The target is a DUF1844 domain-containing protein from a Desulfobacteraceae bacterium, and the sequence used may be just one domain of it.

Target sequence: MKKDTDGRENGAAKETARPPLPEVNFSSFIFSLSSTALFHLGEIADPQTGEKKQDLPLAKHSIDTLGMLREKTKGNLSREEEKFLESILTELRLRYVKLTK

The starting minibinder, 82 residues long: SGEAKPGAQSIRDAIEFAEAYLRMLENGEDVEFAIKQLKFKIKALEILMEAMDDLTDEVYEEFDEFKREFEELKEEYERRKQ

The two are predicted to dock like this:
């Protein structure tokens, strides 16, 4: 597989305003959505304030978004992508249920 | 164990996505923002990797290396700031 971090661009663009971002892929996108869900579940502190905050409606919204993506991508994911998404959804839903009891 | 797990590449992809913030830190761009983003993403990775508990030693080594590089760059920044 190619250089995942765009190493070919490093030597030419070091003084630009912003370094190139890595290529978009499904797993990094799912990671970002899951991180948002964990934050709203109160599992990760706000990086700005250092405080934990829980917003269950927004957590549910983030988790439901991942669930929708699972349905829309059914049959089109690699085995690794499918396992990653399944594991994440299972974990997030479990945490959500525990907090709503 | 000898079994590659389907989620290992997905975790590597997530680490590589977070490495963009390491490059911001290394280049001195938006350093305090990059540090905060890295702390956030590292915590998220720790939680998600624990939930997946069947990852390879190679993936854990990559994550440890990523965290070590973050700490080194962060400490260098803090020294120069003082």
């Amino acid at each position: 597989m190619k250089k995942d971090t765009d190493g070919r661009e490093n030597g030419a663009a070091k003084e630009t305003a912003r370094p190139p971002l890595p290529e978009v892929n499904f797993s990094s996108f799912i990671f970002s959505l899951s991180s948002t869900a964990l934050f709203h579940l109160g599992e990760i502190a706000d990086p700005q304030t250092g405080e934990k905050k829980q917003d269950l409606p927004l957590a549910k919204h983030s988790i439901d978004t991942l669930g929708m993506l699972r349905e829309k991508t059914k049959g089109n994911l690699s085995r690794e992508e499918e396992k990653f998404l399944e594991s994440i959804l299972t974990e997030l839903r479990l945490r959500y249920v525990k907090l709503t009891k | 164990s000898g079994e590659a797990k389907p989620g290992a590449q997905s975790i590597r992809d997530a680490i590589e996505f977070a490495e963009a913030y390491l490059r911001m830190l290394e280049n001195g761009e938006d350093v305090e923002f990059a540090i905060k983003q890295l702390k956030f993403k590292i915590k998220a990775l720790e939680i998600l990797m624990e939930a997946m508990d069947d990852l390879t030693d190679e993936v854990y080594e990559e994550f440890d290396e990523f965290k070590r590089e973050f700490e080194e760059l962060k400490e260098e920044y803090e020294r120069r700031k003082q």

The site is largely helical. The target offers hydrophobic side chains at F31, L38, F84 and I88, charged ones at E80 and K83, and flanking loops around P22 and I44. The binder meets it with its first two helices. All structures and binding changes here are computed predictions, with no measurement to confirm them. Each round makes substitutions in the parent sequence, the best binder so far.

## Round 1: R23L

R23L leaves predicted affinity about the same, and the parent stays. The arginine, in binder helix 1, has no steady contact, and leucine only grazes target P20. A hydrophobic side chain probably gains little with so little surface to bury.

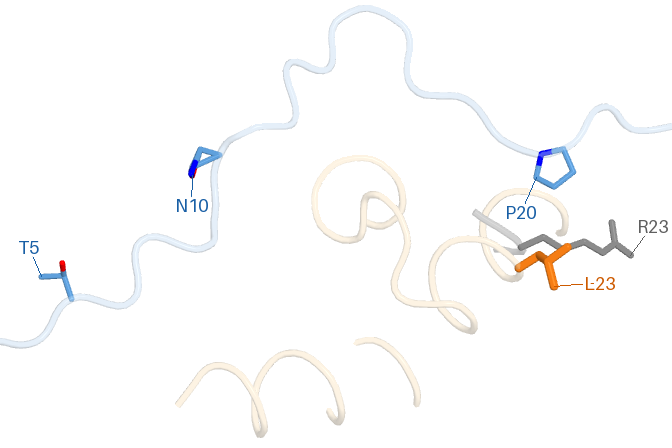
R23L near target T5, N10 and P20, with the old side chain gray, the new one orange and target residues blue. Each close-up shows one of several predicted models, with close polar atoms joined by dashes; the discussion ignores those that don't recur across predictions.

## Round 2: I11K, F17L, L48V, M52P

With I11K, F17L, L48V and M52P, predicted affinity decreases sharply, and the set is dropped. No reliable binding pose emerges. In the parent, binder I11 and M52 lie against target F84, F17 against target S28, and L48 against target F31, L38 and I88. A charge beside an aromatic ring, smaller side chains and a helix-disrupting proline could each contribute.

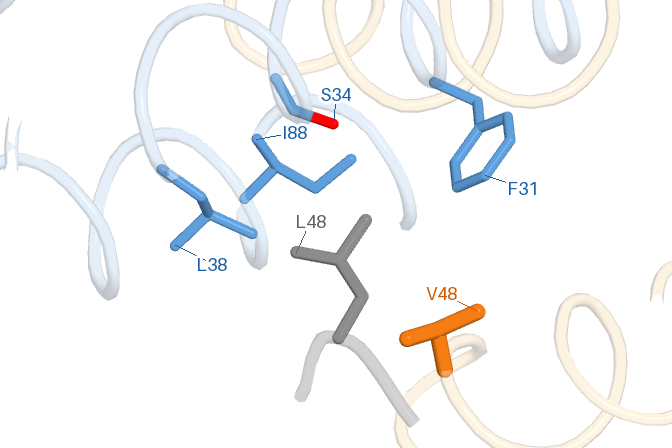
L48V with target F31, S34, L38 and I88, the variant laid onto the parent's pose.

## Round 3: P6L

Predicted affinity increases with P6L, which enters the parent sequence. Early in helix 1, proline rests on target E80 and K83. Leucine keeps both and reaches target R79, while the backbone of binder G7 gains a hydrogen bond to E80. Charged side chains have nonpolar stems to pack against, though the benefit could also come from how the helix end settles.

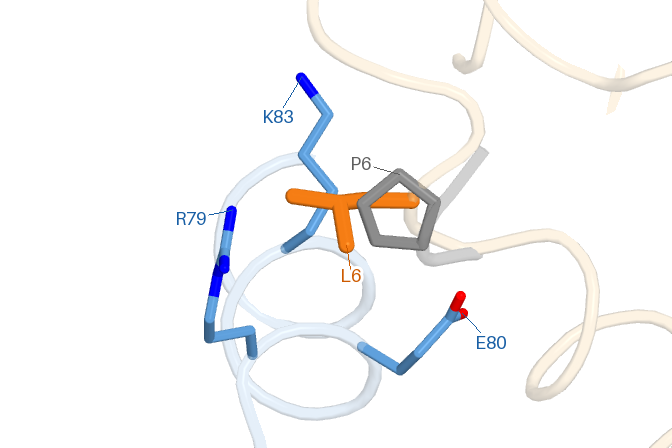
P6L beside target R79, E80 and K83.

## Round 4: G7D, D13T

G7D and D13T bring a large decrease in predicted affinity and are discarded. Aspartate barely meets target E80, and the backbone hydrogen bonds to it from binder positions 7 and 9 vanish. Threonine at 13 touches target S28 instead of N25. Repulsion between the new aspartate and E80 is plausible, but untested on its own.

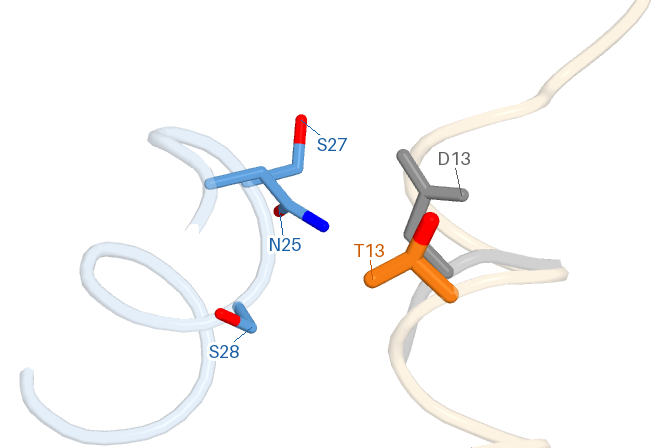
D13T with target N25, S27 and S28.

## Round 5: A8F, I11V, A44K, M52L

Combining A8F, I11V, A44K and M52L decreases predicted affinity greatly, so the parent stands. The variant has no dependable pose. Binder A44 sits in helix 2 against target F31 and S35, where a long, charged lysine may not fit. The other substitutions disturb positions facing target E80 and F84, so the cause remains open.

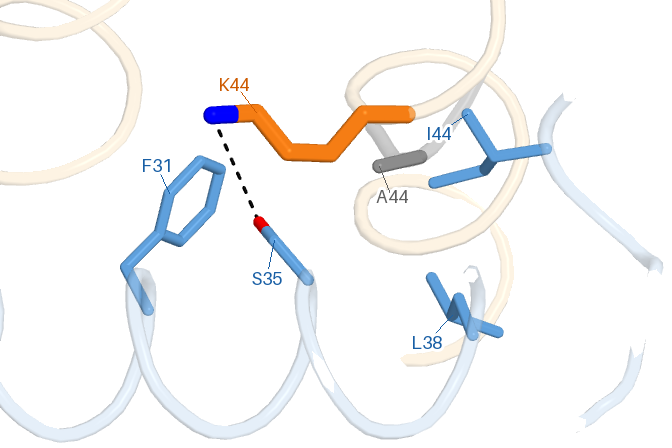
A44K with target F31, S35, L38 and I44.

## Round 6: Q9R

Predicted affinity holds roughly steady with Q9R, which is not adopted. Arginine lies against target E80 without forming a salt bridge, and the backbone hydrogen bonds to E80 from binder positions 7 and 9 disappear. Placing opposite charges near each other does not guarantee that they pair.

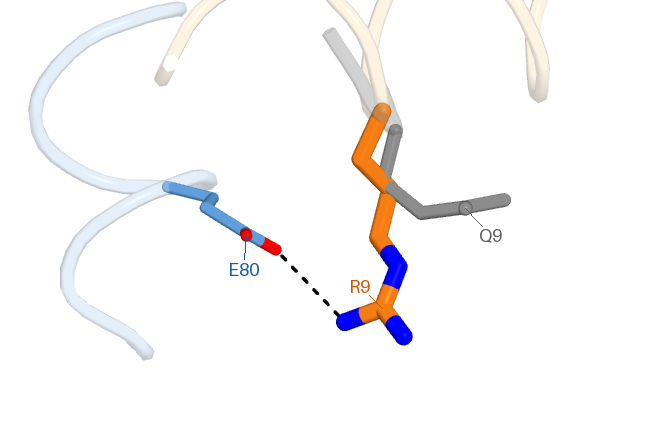
Q9R beside target E80.

## Round 7: A8N

A8N makes little difference to predicted affinity, and the parent is retained. Asparagine preserves alanine's hydrogen bond to target E80, as expected for a bond made through the backbone. Binder S10 gains a hydrogen bond to E80's backbone, while binder M24 leaves target P19.

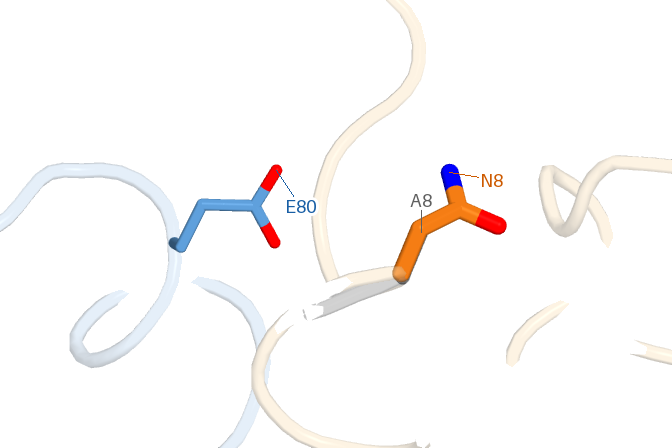
A8N beside target E80.

## Round 8: K36R, I47F

Under K36R and I47F, both in helix 2, predicted affinity decreases steeply, and neither is kept. Arginine stays on target P47 but loses lysine's hydrogen bond to target Q48. Phenylalanine extends beyond target L38 to E91 and R95, while binder L48 shifts off L38 and onto target F84. The ring may gain its reach by unsettling its neighbor.

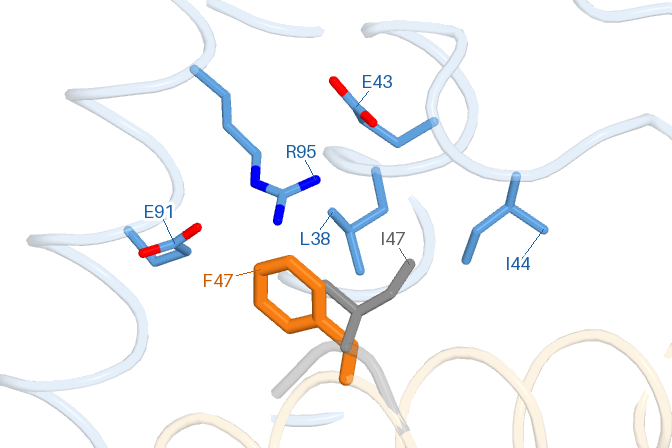
I47F among target L38, E43, I44, E91 and R95.

## Round 9: A8P, A14G, A20M, F40M

A8P, A14G, A20M and F40M decrease predicted affinity substantially and are rejected. Proline has no backbone NH, so position 8 cannot donate its hydrogen bond to target E80. Glycine hardly reaches target F31, and methionine at 20 loses target P22. At 40, methionine keeps target F39 and I44 but gives up S35 and P47. New contacts elsewhere apparently cannot offset these losses.

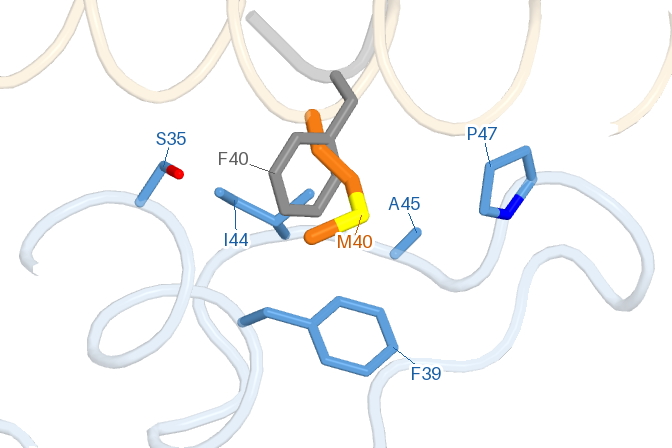
F40M with target S35, F39, I44, A45 and P47.

## Round 10: A14M, I47L

Predicted affinity decreases with A14M and I47L, leaving the parent in place. Methionine adds target F84 to alanine's contact with F31, leucine adds target E43 to isoleucine's contact with L38, and binder E50 gains a salt bridge to target R95. Although binder K36 loses its hydrogen bond to target Q48, the contacts do not clearly explain the decline.

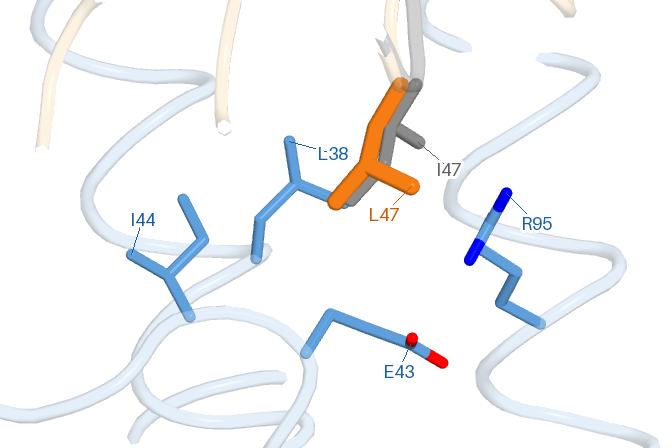
I47L with target L38, E43, I44 and R95.

## Round 11: M52H

M52H decreases predicted affinity and is set aside. At the end of helix 2, histidine touches target F84 and S87 just as methionine does. Histidine is more polar, so burying it against F84 may cost hydration that the interface does not repay.

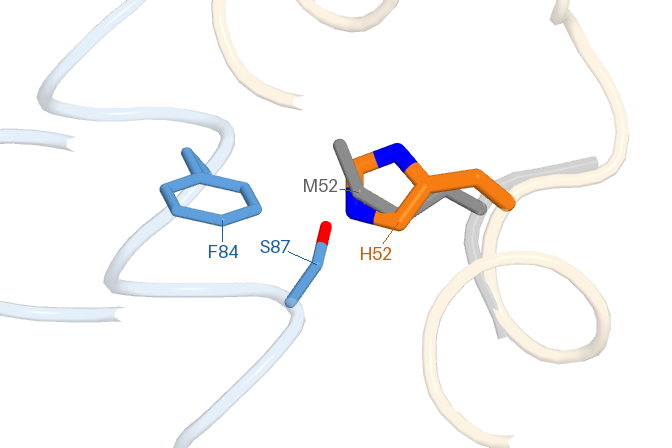
M52H against target F84 and S87.

## Round 12: S10D, D13K, D30R, L45S

The set S10D, D13K, D30R and L45S produces a large decrease in predicted affinity and goes no further. Its pose cannot be placed with confidence. Aspartate replaces a serine that hydrogen bonds to target S27 and touches F84, and serine replaces a leucine on target F31. Both plausibly suit these aromatic surfaces poorly. The charge reversals, at 13 near target N25 and at 30 in a peripheral loop, cannot be judged separately.

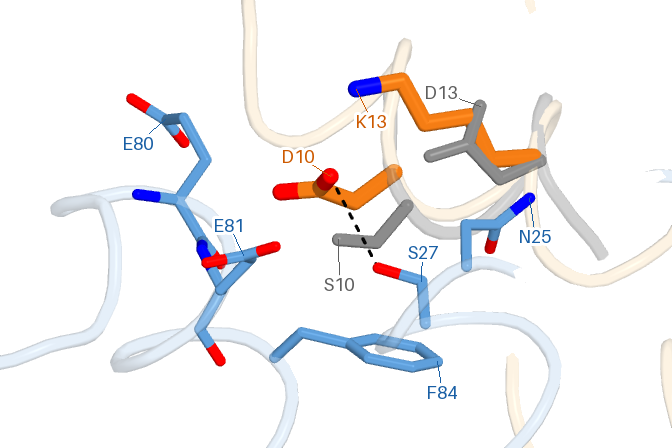
S10D and D13K with target N25, S27, E80, E81 and F84.

## Round 13: G7L, A14V

G7L and A14V increase predicted affinity, and both join the parent sequence. Position 7 trades its backbone hydrogen bond to target E80 for leucine packing on target K83 and F84. Valine spans target F31 and F84, and binder E3 gains a salt bridge to K83. Better coverage of F84 is a likely factor, but methionine at 14 also reaches it in round 10, so side-chain shape or the accompanying leucine may matter.

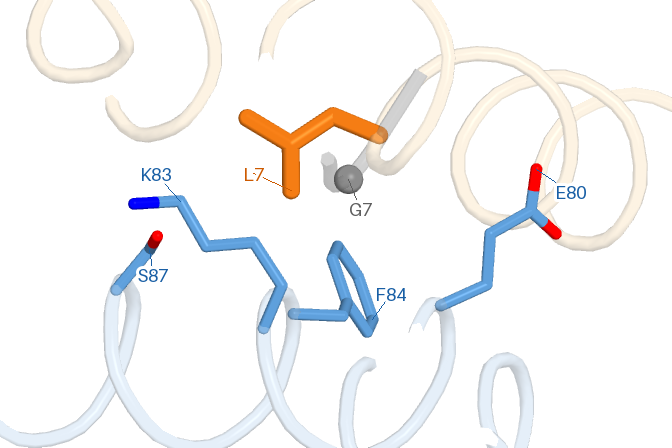
G7L with target E80, K83, F84 and S87.

## Round 14: S10A, D13K, A44G, M52F

With S10A, D13K, A44G and M52F, predicted affinity increases, and this variant becomes the parent. Alanine gives up serine's hydrogen bond to target S27 and nestles against target E80 and F84. Lysine stays on target N25 and forms a salt bridge to E80, which aspartate would repel. Glycine only skims target F31, S35, L38 and I44, while phenylalanine offers a nonpolar ring to target F84 and S87.

No single substitution can take the credit. D13K also appears in round 12, with different partners and the opposite outcome.

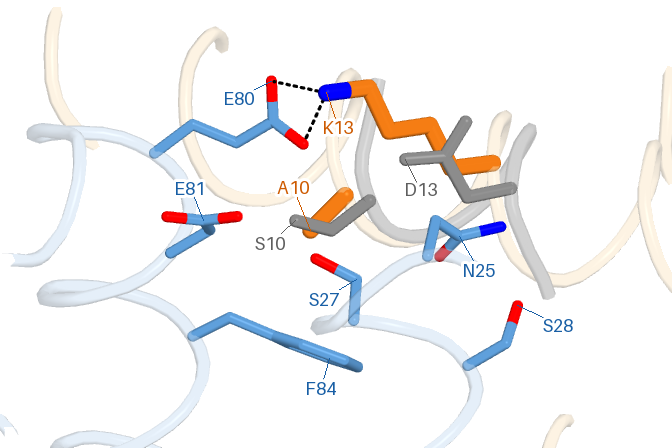
D13K and S10A with target N25, S27, S28, E80, E81 and F84.

## Round 15: F17Q, E29D

F17Q and E29D leave predicted affinity essentially unchanged and are not carried forward. Glutamine touches target P22 and S28 as phenylalanine does, suggesting that this partly polar edge needs no aromatic ring. Binder loop position 29 only brushes target P19 with either acid.

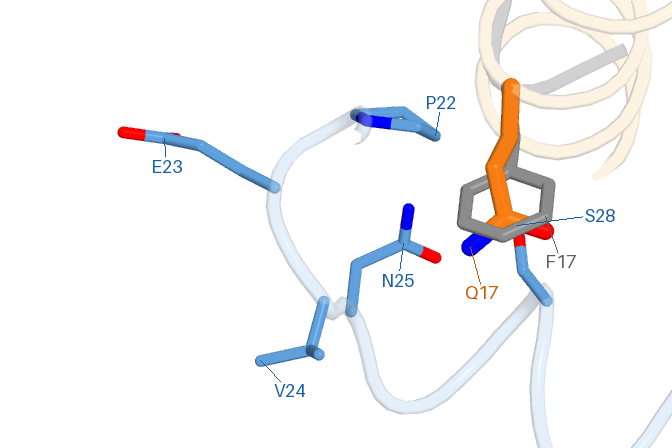
F17Q with target P22, E23, V24, N25 and S28.

## Round 16: F17L, K43N, G44V, L45I

Predicted affinity decreases markedly with F17L, K43N, G44V and L45I, so the parent remains. The binder shifts: leucine at 17 moves to target P19, binder L6 leaves target R79 and K83, and the salt bridge from binder E3 to K83 breaks. Positions 43 and 45 keep their partners, target I44 and F31. Valine at 44 now presses on target F31, S35 and I44, and its branched bulk may wedge the helix out of place.

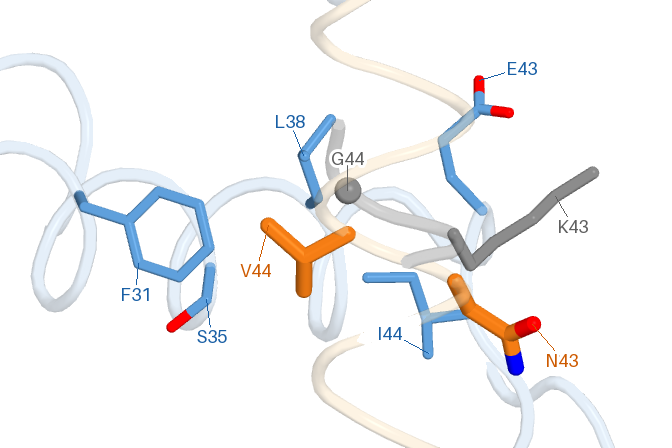
G44V and K43N with target F31, S35, L38, E43 and I44.

## Round 17: L6P

L6P has no clear effect on predicted affinity, and the parent keeps its leucine. Proline now touches the same target residues, R79, E80 and K83. Binder E3 loses its salt bridge to K83, while binder L7 gains target S87. Leucine's advantage in round 3 thus seems to depend on the surrounding sequence.

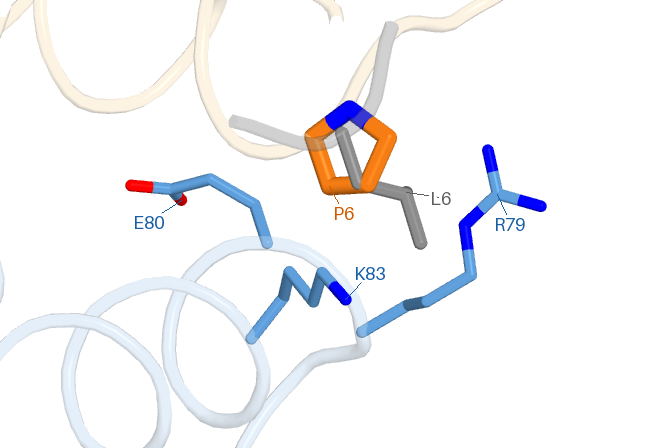
L6P beside target R79, E80 and K83.

## What the predictions favor

The best design comes from round 14 and carries P6L, G7L, S10A, D13K, A14V, A44G and M52F. Its predicted affinity is far above that of the start, and its interface is modelled with confidence.

Final sequence: SGEAKLLAQAIRKVIEFAEAYLRMLENGEDVEFAIKQLKFKIKGLEILMEAFDDLTDEVYEEFDEFKREFEELKEEYERRKQ

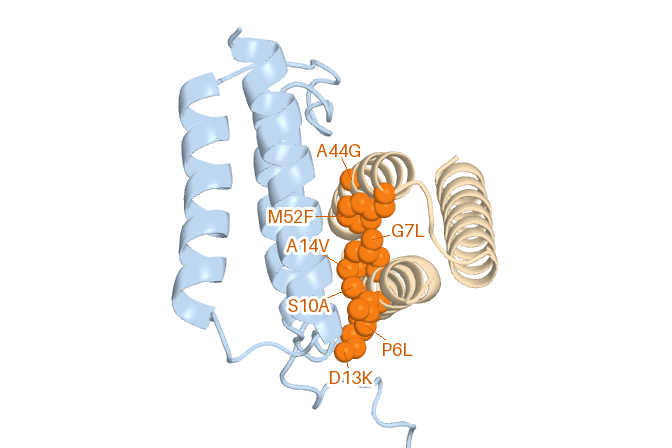
The final complex, with the target pale blue, the binder pale orange and side chains that differ from the start as orange spheres.

The predictions favor nonpolar coverage of the target's aromatic residues. Binder L7, A10, V14 and F52 surround target F84, while V14, L45 and L48 cover target F31. Binder I47 and L48 hold target L38, and the broad ring of F40 spans target S35, F39, I44 and P47. At the rim, complementary charges pair binder K13 with target E80 and, apparently less critically, binder E3 with target K83.

Binder position 44 appears to need a very small residue, glycine or alanine. Positions 8, 9, 17, 23 and 29 tolerate some change, and position 6 accepts leucine or proline in the final setting.

The predictions disfavor histidine at binder position 52. More tentatively, since these changes come only in combinations, they argue against acids near target E80, polar replacements in the packing on target F31 and F84, bulk at binder position 44, and proline at binder position 8 or 52.